The target is a bacterial 4'-phosphopantetheinyl transferase, an enzyme that activates carrier proteins by attaching a phosphopantetheine arm from coenzyme A. The site spans helices, strands and loops, and comprises a basic stretch with exposed aromatic side chains, a polar patch of mixed charge, and a hydrophobic surface edged by glutamates.

Target sequence: MQLQIDPQQVHLWHLYVPEQDDAACEEATMALMTPEERAKHGRFHFARDRRRYLMTRGLIRTLLSRYAPIAPRDWEFESNAYGRPAIANALPQARRLRFNISHSASLMVAALTVEREVGVDVEHTARNAPLEIAEHFFSAKEARALGQLPAGLQPARFWDLWTLKESYIKARGMGLSIPLDRFSFGLDEGGGTAIAFGHDLADDAPQRWRFWRMQPDDAHAVALCIERKTAEDVQIACFKATPLLASVEEFQGTVTRQSPGS

Starting nanobody (VHH) sequence: EVQLVESGGGLVQPGGSLTLSCAASGSTFYRYPMAWYRQAPGKKRELVAGIDKEEITDYMDSVKGRFTISRDNAKNSVYLQMNSLRAEDTAVYYCAATLNVFPDSDDDYEYWGQGTLVTVSS

In silico complex, binder last:
């Protein structure tokens, strides 16, 4: 069944990866992969890495086929100089699609949209927050604001900042070439957020981007960054799925922070 | 220019311990997997231990329980604590990193250090 996606929409997919291997699911997923991908799967030394690779490839190939008439194994990808994947198929319905994927612990998240830059980051927040990252790599303003909070509140602020900053970097598709200290997120008590750029990042502007921080469950933080193309705001549709999209459920996402709609 | 520099190798008796360090420069790897490999004389290079961005670790069976991989993201470094060393652990140890963190990117390690020699002599 083919899904529709309008230019004003982002579809945000959530795949919870089972802890246990499922040989039937693994075999079905392998059948959707190219010979090159199957060979790469076989080269991973650790079972956790093989499983994550398999589930990721299965997700994206089955997911994209819901938006264009291309069989899962026939999707073609290319990477930019920074490793960000993009669709290489010539079919117009495929070429218009943009996607970005992130995973942390048991959750994979995929954002799909039409002819917009998009970045998504998911982080498992039940682990220790690496607060030293903020101290060494975030902007001075962000690090100072974080450090002024009571210690018990610092991890949550860290995850808000980290996921938002990562979502922006992914939307830009430039990997490590954008230092985290060249831009800042302001976070207010009402759940507002806004990006600000330092003077030396002159090729971008805050109004180009729209941000959400979302909480799909008690253990994960998600941030979404999408390029504005018009004055019309972007609508998010959230989906949960099982491997191979065997079941799909739309749900109402929980937004904990967002940038201005207009 | 990304560089990975290993240190901490040396001569040690069986049952001894060493800590290997790998300092990365030219880029930051706090978001990326890192690993230790080793190559014994006349043998193929083999994976020893890996660590991901969430500090989840995996080990080859022959070193599990004896070796511990860890990372210090603020120092852009990865470590290998080697305990209960055996003659068969004698090898050149290499630090490896990749810049591909997206799930559908290639996961092969692109960057390698020059290696540090560990000799376990009886």
């Amino acid at each position: 069944m083919q899904l529709q996606i309008d230019p004003q929409q982002v579809h945000l997919w959530h795949l919870y990866v089972p802890e246990q291997d499922d040989a039937a699911c693994e075999e079905a997923t392998m059948a959707l992969m190219t010979p090159e991908e199957r060979a790469k799967h076989g080269r991973f030394h650790f079972a956790r890495d093989r499983r994550r690779y398999l589930m990721t490839r299965g997700l994206i190939r089955t997911l994209l086929s819901r938006y264009a008439p291309i069989a899962p194994r026939d999707w073609e990808f290319e990477s930019n100089a920074y490793g960000r994947p993009a669709i290489a198929n010539a079919l117009p319905q495929a070429r218009r699609l943009r996607f970005n994927i992130s995973h942390s612990a048991s959750l994979m998240v995929a954002a799909l949209t039409v002819e917009r830059e998009v970045g998504v980051d998911v982080e498992h927040t039940a682990r220790n927050a690496p607060l030293e990252i903020a101290e060494h790599f975030f902007s001075a303003k962000e690090a100072r604001a974080l450090g002024q909070l009571p210690a018990g509140l610092q991890p949550a602020r860290f995850w808000d900042l980290w996921t938002l900053k990562e979502s922006y970097i992914k939307a830009r598709g430039m990997g490590l070439s954008i230092p985290l200290d060249r831009f800042s997120f302001g976070l207010d008590e009402g759940g507002g957020t806004a990006i600000a750029f330092g003077h030396d990042l002159a090729d971008d502007a805050p109004q180009r981007w729209r941000f959400w921080r979302m909480q799909p469950d008690d253990a994960h933080a998600v941030a979404l960054c999408i390029e504005r193309k018009t004055a019309e705001d972007v609508q998010i549709a959230c989906f949960k799925a099982t491997p191979l999209l065997a079941s799909v459920e739309e749900f109402q996402g929980t937004v904990t922070r967002q940038s201005p709609g207009s | 220019e990304v560089q990975l520099v290993e240190s901490g190798g040396g001569l040690v008796q069986p049952g001894g311990s060493l800590t290997l360090s790998c300092a990365a420069s030219g880029s930051t790897f706090y978001r990326y997997p890192m690993a230790w490999y080793r190559q014994a004389p006349g043998k193929k290079r083999e994976l020893v231990a890996g660590i991901d961005k969430e500090e989840i670790t995996d080990y080859m069976d022959s070193v599990k329980g004896r070796f511990t991989i860890s990372r210090d993201n603020a120092k852009n470094s990865v470590y290998l604590q080697m305990n209960s060393l055996r003659a068969e652990d004698t090898a050149v140890y290499y630090c490896a990193a990749t810049l591909n963190v997206f799930p559908d990117s290639d996961d092969d390690y692109e960057y390698w250090g020059q290696g540090t020699l560990v000799t376990v002599s009886s």

All structures here are computed models, so every effect on binding is a prediction rather than a measurement. Residues are numbered sequentially along each chain, not by an antibody scheme. Each variant is built on and compared with the running best, initially the starting design.

E54R + D104E, when placed in the running best, shifts predicted binding unfavorably. In the starting binder, Glu54 of CDR2 hydrogen-bonds to target Ser104 and the Ala105 backbone and rests against Arg127. Binder Asp104, in CDR3, forms a salt bridge with target Arg57 and touches Pro85. The variant cannot be placed reliably on the target, so its contacts are unknown and neither replacement can be blamed alone. The pair is dropped.

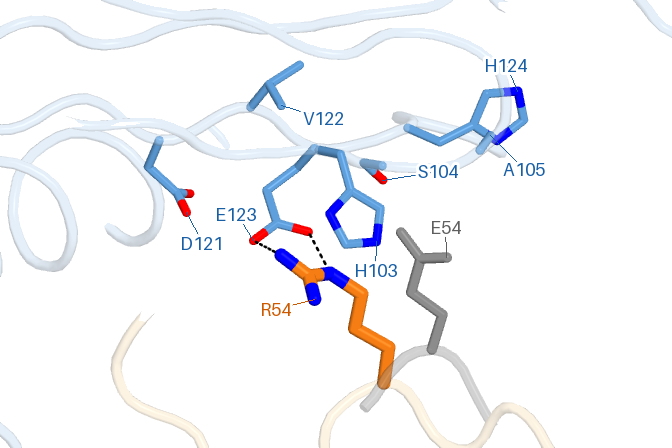
Close-up of E54R, with the old side chain in gray, the new one in orange, and target residues including Ser104, Ala105 and Glu123 in blue. These views use one predicted model apiece and draw its polar contacts as dashes; the text goes by what most predictions agree on, which may be fewer bonds.

R31I + D106E is likely a wash. In CDR1, Arg31 forms a salt bridge with target Glu166, whereas isoleucine lies against target Trp162 and Leu176. In CDR3, Asp106 pairs with target Lys40, while glutamate finds no lasting partner. New hydrophobic contact may offset the lost charge pairs, although other contacts also rearrange. Neither replacement is kept.

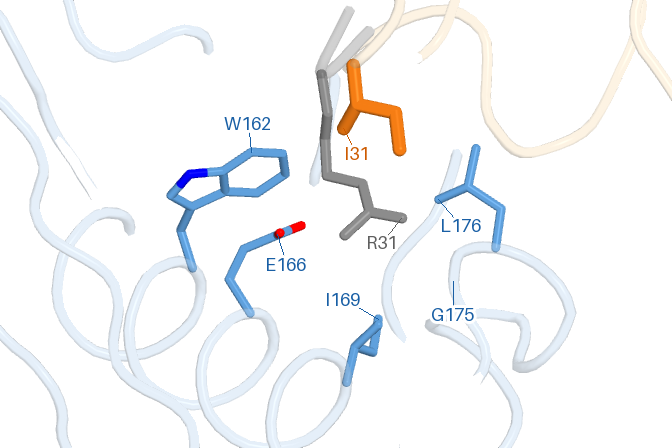
R31I with target Trp162, Glu166, Ile169 and Leu176.

The V101E variant is predicted to bind the target better. Val101 of CDR3 has no persistent contact, but glutamate reaches target His103 and hydrogen-bonds to it. The pose also shifts: framework Met60 meets target His45 and Phe46, and the backbone of binder Phe102 hydrogen-bonds to target Lys40, while binder Asp104 loses its salt bridge to target Arg57. The gain may reflect the new polar partner, the repositioning, or both. This variant becomes the running best.

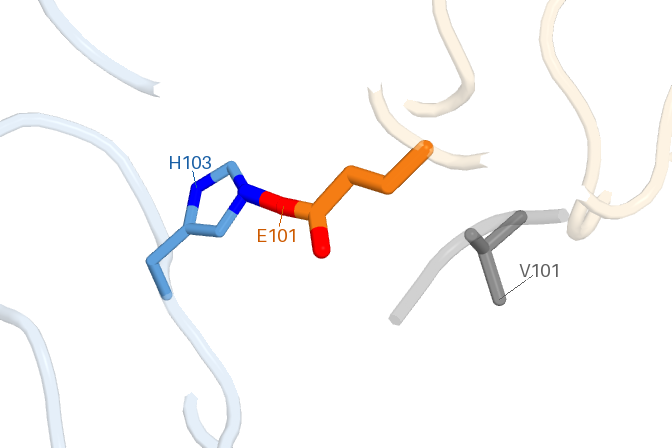
V101E with target His103.

Computationally, the binder carrying E54K binds less favorably than the running best. Lysine turns the like-charge approach between binder Glu54 and target Glu123 into a salt bridge, and hydrogen-bonds to the backbone of target His103. However, the hydrogen bond to target Ser104 disappears, as do the salt bridges from binder Asp52 to target Arg48 and from binder Lys53 to target Glu123. The new lysine appears to take over its neighbor's partner at a cost to the rest of CDR2. Glu54 stays.

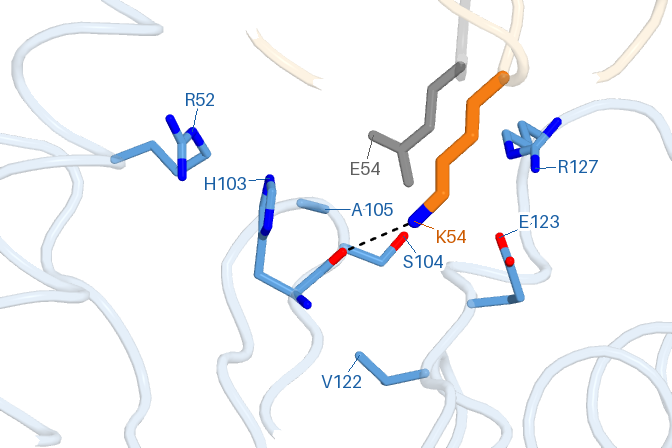
E54K with target His103, Ser104, Glu123 and Arg127.

In the computational screen, D104S is predicted to strengthen binding. In the shifted pose, binder Asp104 sits against target Lys40, Arg43 and Phe44, forming salt bridges with the basic side chains. Serine keeps the same neighbors without the charge pairing. The contacts alone do not explain the gain, though a smaller, neutral side chain may fit more easily and cost less to remove from water. D104S is carried forward.

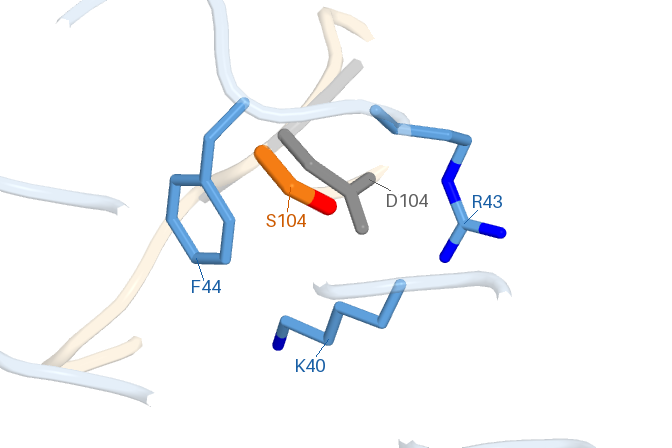
D104S with target Lys40, Arg43 and Phe44.

D52W, when placed in the running best, leaves predicted binding about where it was. Asp52 of CDR2 forms salt bridges with target Arg48 and Arg52, which tryptophan exchanges for contact with target Phe46. Binder Tyr30 also gains target Arg127 and Pro130 as partners and loses Leu180. Aromatic packing plausibly compensates for the lost electrostatics, and the replacement is not adopted.

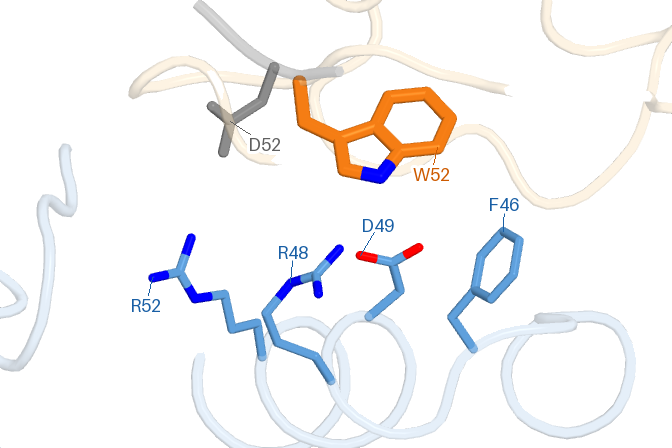
D52W with target Phe46, Arg48, Asp49 and Arg52.

E54R on its own is likely a setback. Binder Glu54 here hydrogen-bonds to target Ser104 and pairs with Arg52. Arginine instead bonds to the target backbone at His103 and Val122 and pairs with Glu123, but brings its positive charge close to Arg127. Binder Phe102 also loses its contacts with target Lys40 and Tyr53. Together with E54K, this suggests that a long cation suits the position poorly despite the nearby acid. The running best is unchanged.

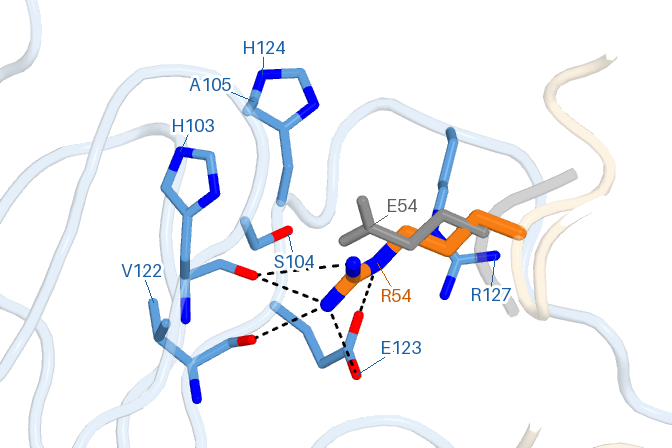
E54R with target His103, Ser104, Val122, Glu123 and Arg127.

The Y111M variant is expected to bind the target about equally well. Tyr111 of CDR3 only grazes target Leu176, and methionine makes no sustained contact. The position seems too peripheral to matter much, and tyrosine is retained.

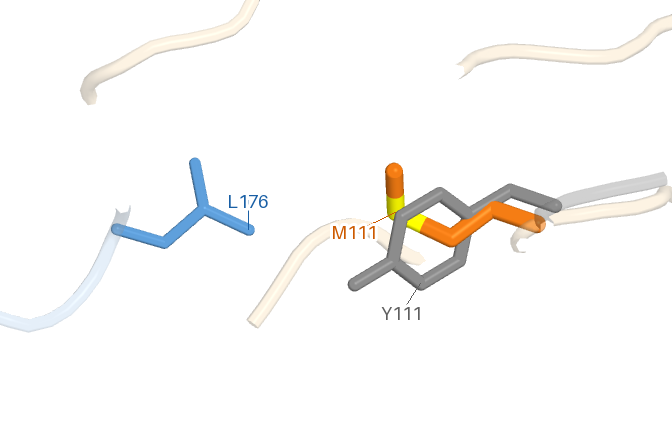
Y111M with target Leu176.

Computationally, the binder carrying S104E binds far less favorably than the running best. Binder Ser104 nestles against target Lys40, Arg43 and Phe44, whereas glutamate merely brushes Lys40 and Phe44. Nearby, binder Phe102 loses its backbone hydrogen bond to target Lys40 and its packing against Tyr53 and Thr56. Although its charge complements this basic patch, glutamate is probably too long and unseats the loop, in keeping with the preference for serine over aspartate. Serine stays.

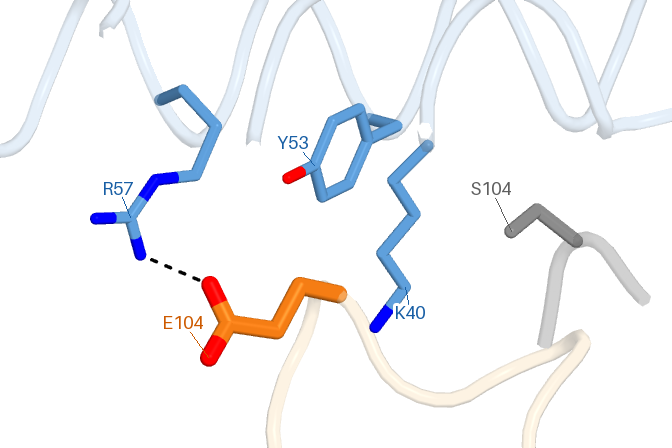
S104E, with the old binder laid onto the new pose, beside target Lys40, Tyr53 and Arg57.

In the screen, P33K + N100D is predicted to strengthen binding. Neither proline nor lysine at CDR1 position 33 holds a contact with the target. In CDR3, Asn100 scarcely reaches target Lys40, while aspartate forms a salt bridge with it. Binder Ser104 gains a hydrogen bond to target Arg43, and binder Thr28 and Arg31 settle against target Leu176, although CDR2 loses some contacts. The new salt bridge is the most visible explanation, but neither replacement is tested alone. Both enter the running best.

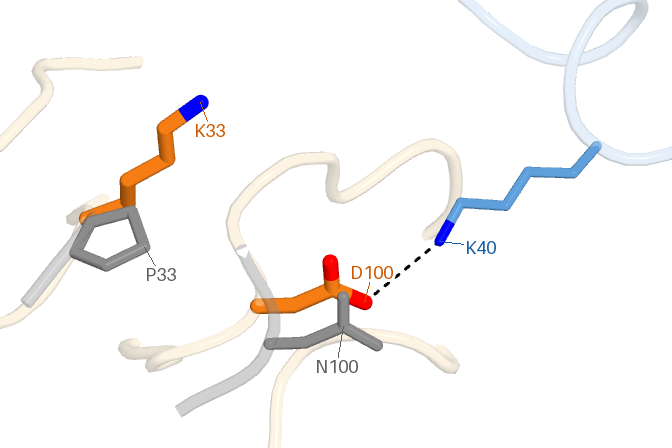
P33K + N100D with target Lys40.

Y32M + L99F, when placed in the running best, leaves modeled binding essentially unchanged. Tyr32 of CDR1 and Leu99 of CDR3 both lean on target Leu176. Methionine gives up that contact, while phenylalanine maintains it. The hydrophobic patch may tolerate some variation, or opposing effects may cancel. The pair is not carried forward.

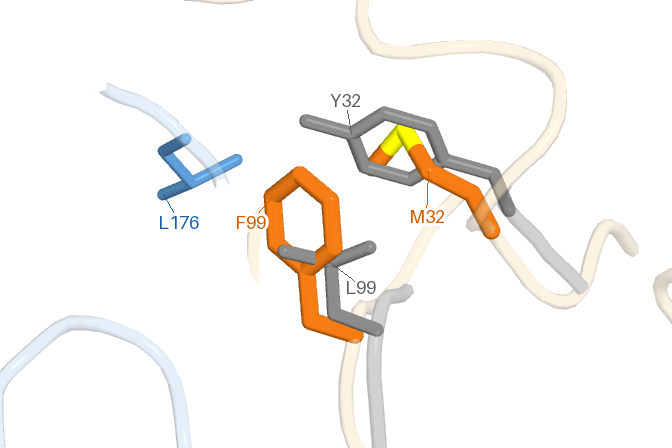
Y32M + L99F with target Leu176.

D58G is likely neutral. Asp58 of CDR2 lies against target Phe46 and pairs with Arg48, but also sits near the like-charged Asp49. Glycine loses the salt bridge and most of the packing, and removing the repulsion may balance those losses. Aspartate is kept.

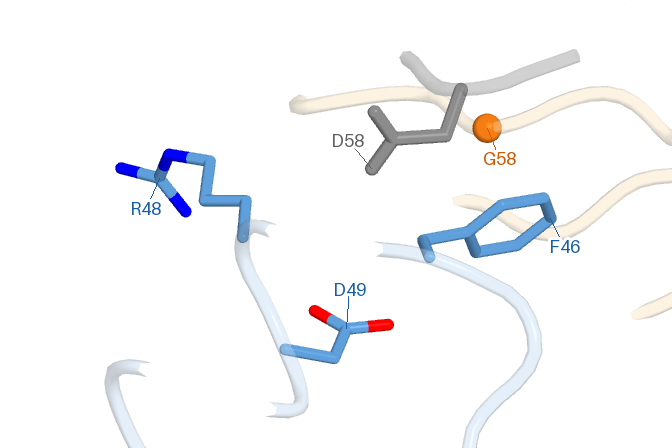
D58G with target Phe46, Arg48 and Asp49.

The D58Q variant is predicted to bind about as well as the running best. Glutamine preserves the contact with target Phe46 while giving up both the attraction to Arg48 and the repulsion from Asp49. This again suggests that the charge on binder Asp58 brings little net benefit. The running best stands.

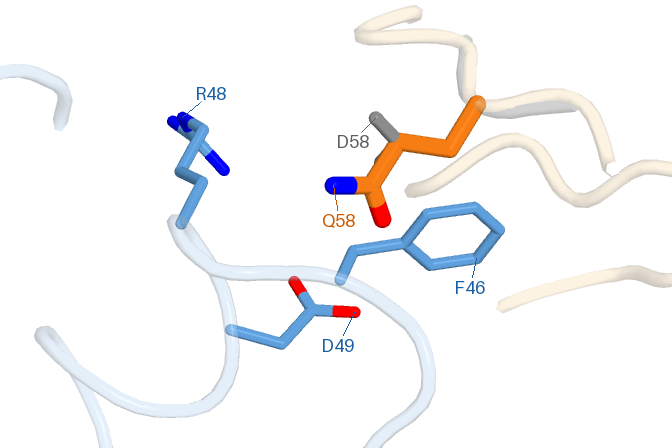
D58Q with target Phe46, Arg48 and Asp49.

Computationally, the binder carrying D58F compares unfavorably with the running best. Phenylalanine also touches target Phe46 and lacks the salt bridge to Arg48, so the contacts do not distinguish it from glutamine. A bulky, nonpolar ring may be poorly accommodated beside the target's charged Arg48 and Asp49. The replacement is dropped.

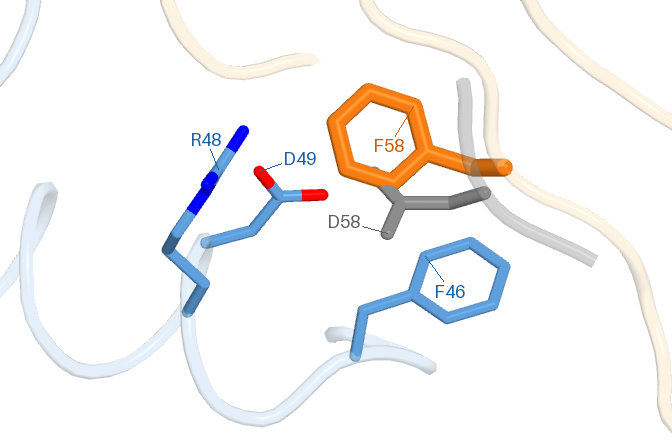
D58F with target Phe46, Arg48 and Asp49.

The best design overall carries P33K + N100D + V101E + D104S. It is predicted to bind far better than the starting nanobody, and its interface is modeled with confidence.

Final sequence: EVQLVESGGGLVQPGGSLTLSCAASGSTFYRYKMAWYRQAPGKKRELVAGIDKEEITDYMDSVKGRFTISRDNAKNSVYLQMNSLRAEDTAVYYCAATLDEFPSSDDDYEYWGQGTLVTVSS

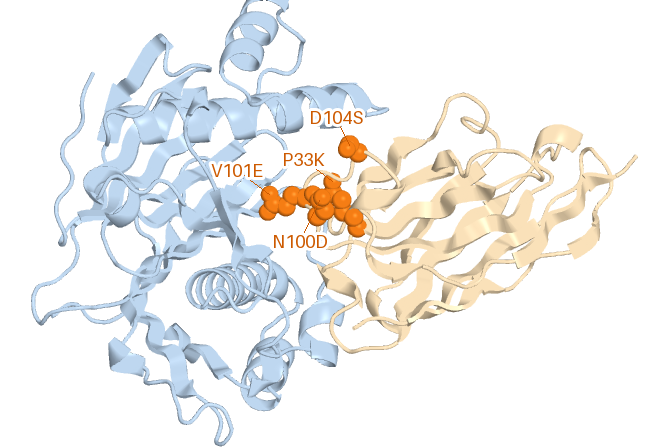
The whole final complex, with the target in pale blue, the binder in pale orange, and side chains that differ from the start as orange spheres.

The predictions favor a CDR3 fitted closely to the target's basic stretch. Binder Asp100 and Asp108 pair with target Lys40, a small polar serine at binder position 104 hydrogen-bonds to target Arg43, and aromatic Phe102 lies among target Phe44, Arg52, Tyr53, Thr56 and His103. Glutamate is favored over valine at binder position 101, although its hydrogen bond to target His103 does not persist in the final model. Binder Lys33 accompanies Asp100 without a contact of its own.

Elsewhere, the favored design covers the target's hydrophobic side chains: binder Tyr30 meets target Ile133, Phe137, Trp162 and Leu180, binder Tyr32 and Leu99 meet target Leu176, and framework Leu47 and Met60 meet target His45 and Phe46. In CDR2, glutamate is preferred at position 54, beside target Ser104 and Arg127, while position 52 accepts aspartate or tryptophan and position 58 accepts aspartate, glycine or glutamine. The predictions disfavor lysine or arginine at binder position 54, phenylalanine at 58 and, most strongly, glutamate at 104. A complementary charge appears to help only where the side chain fits without disturbing its neighbors' contacts.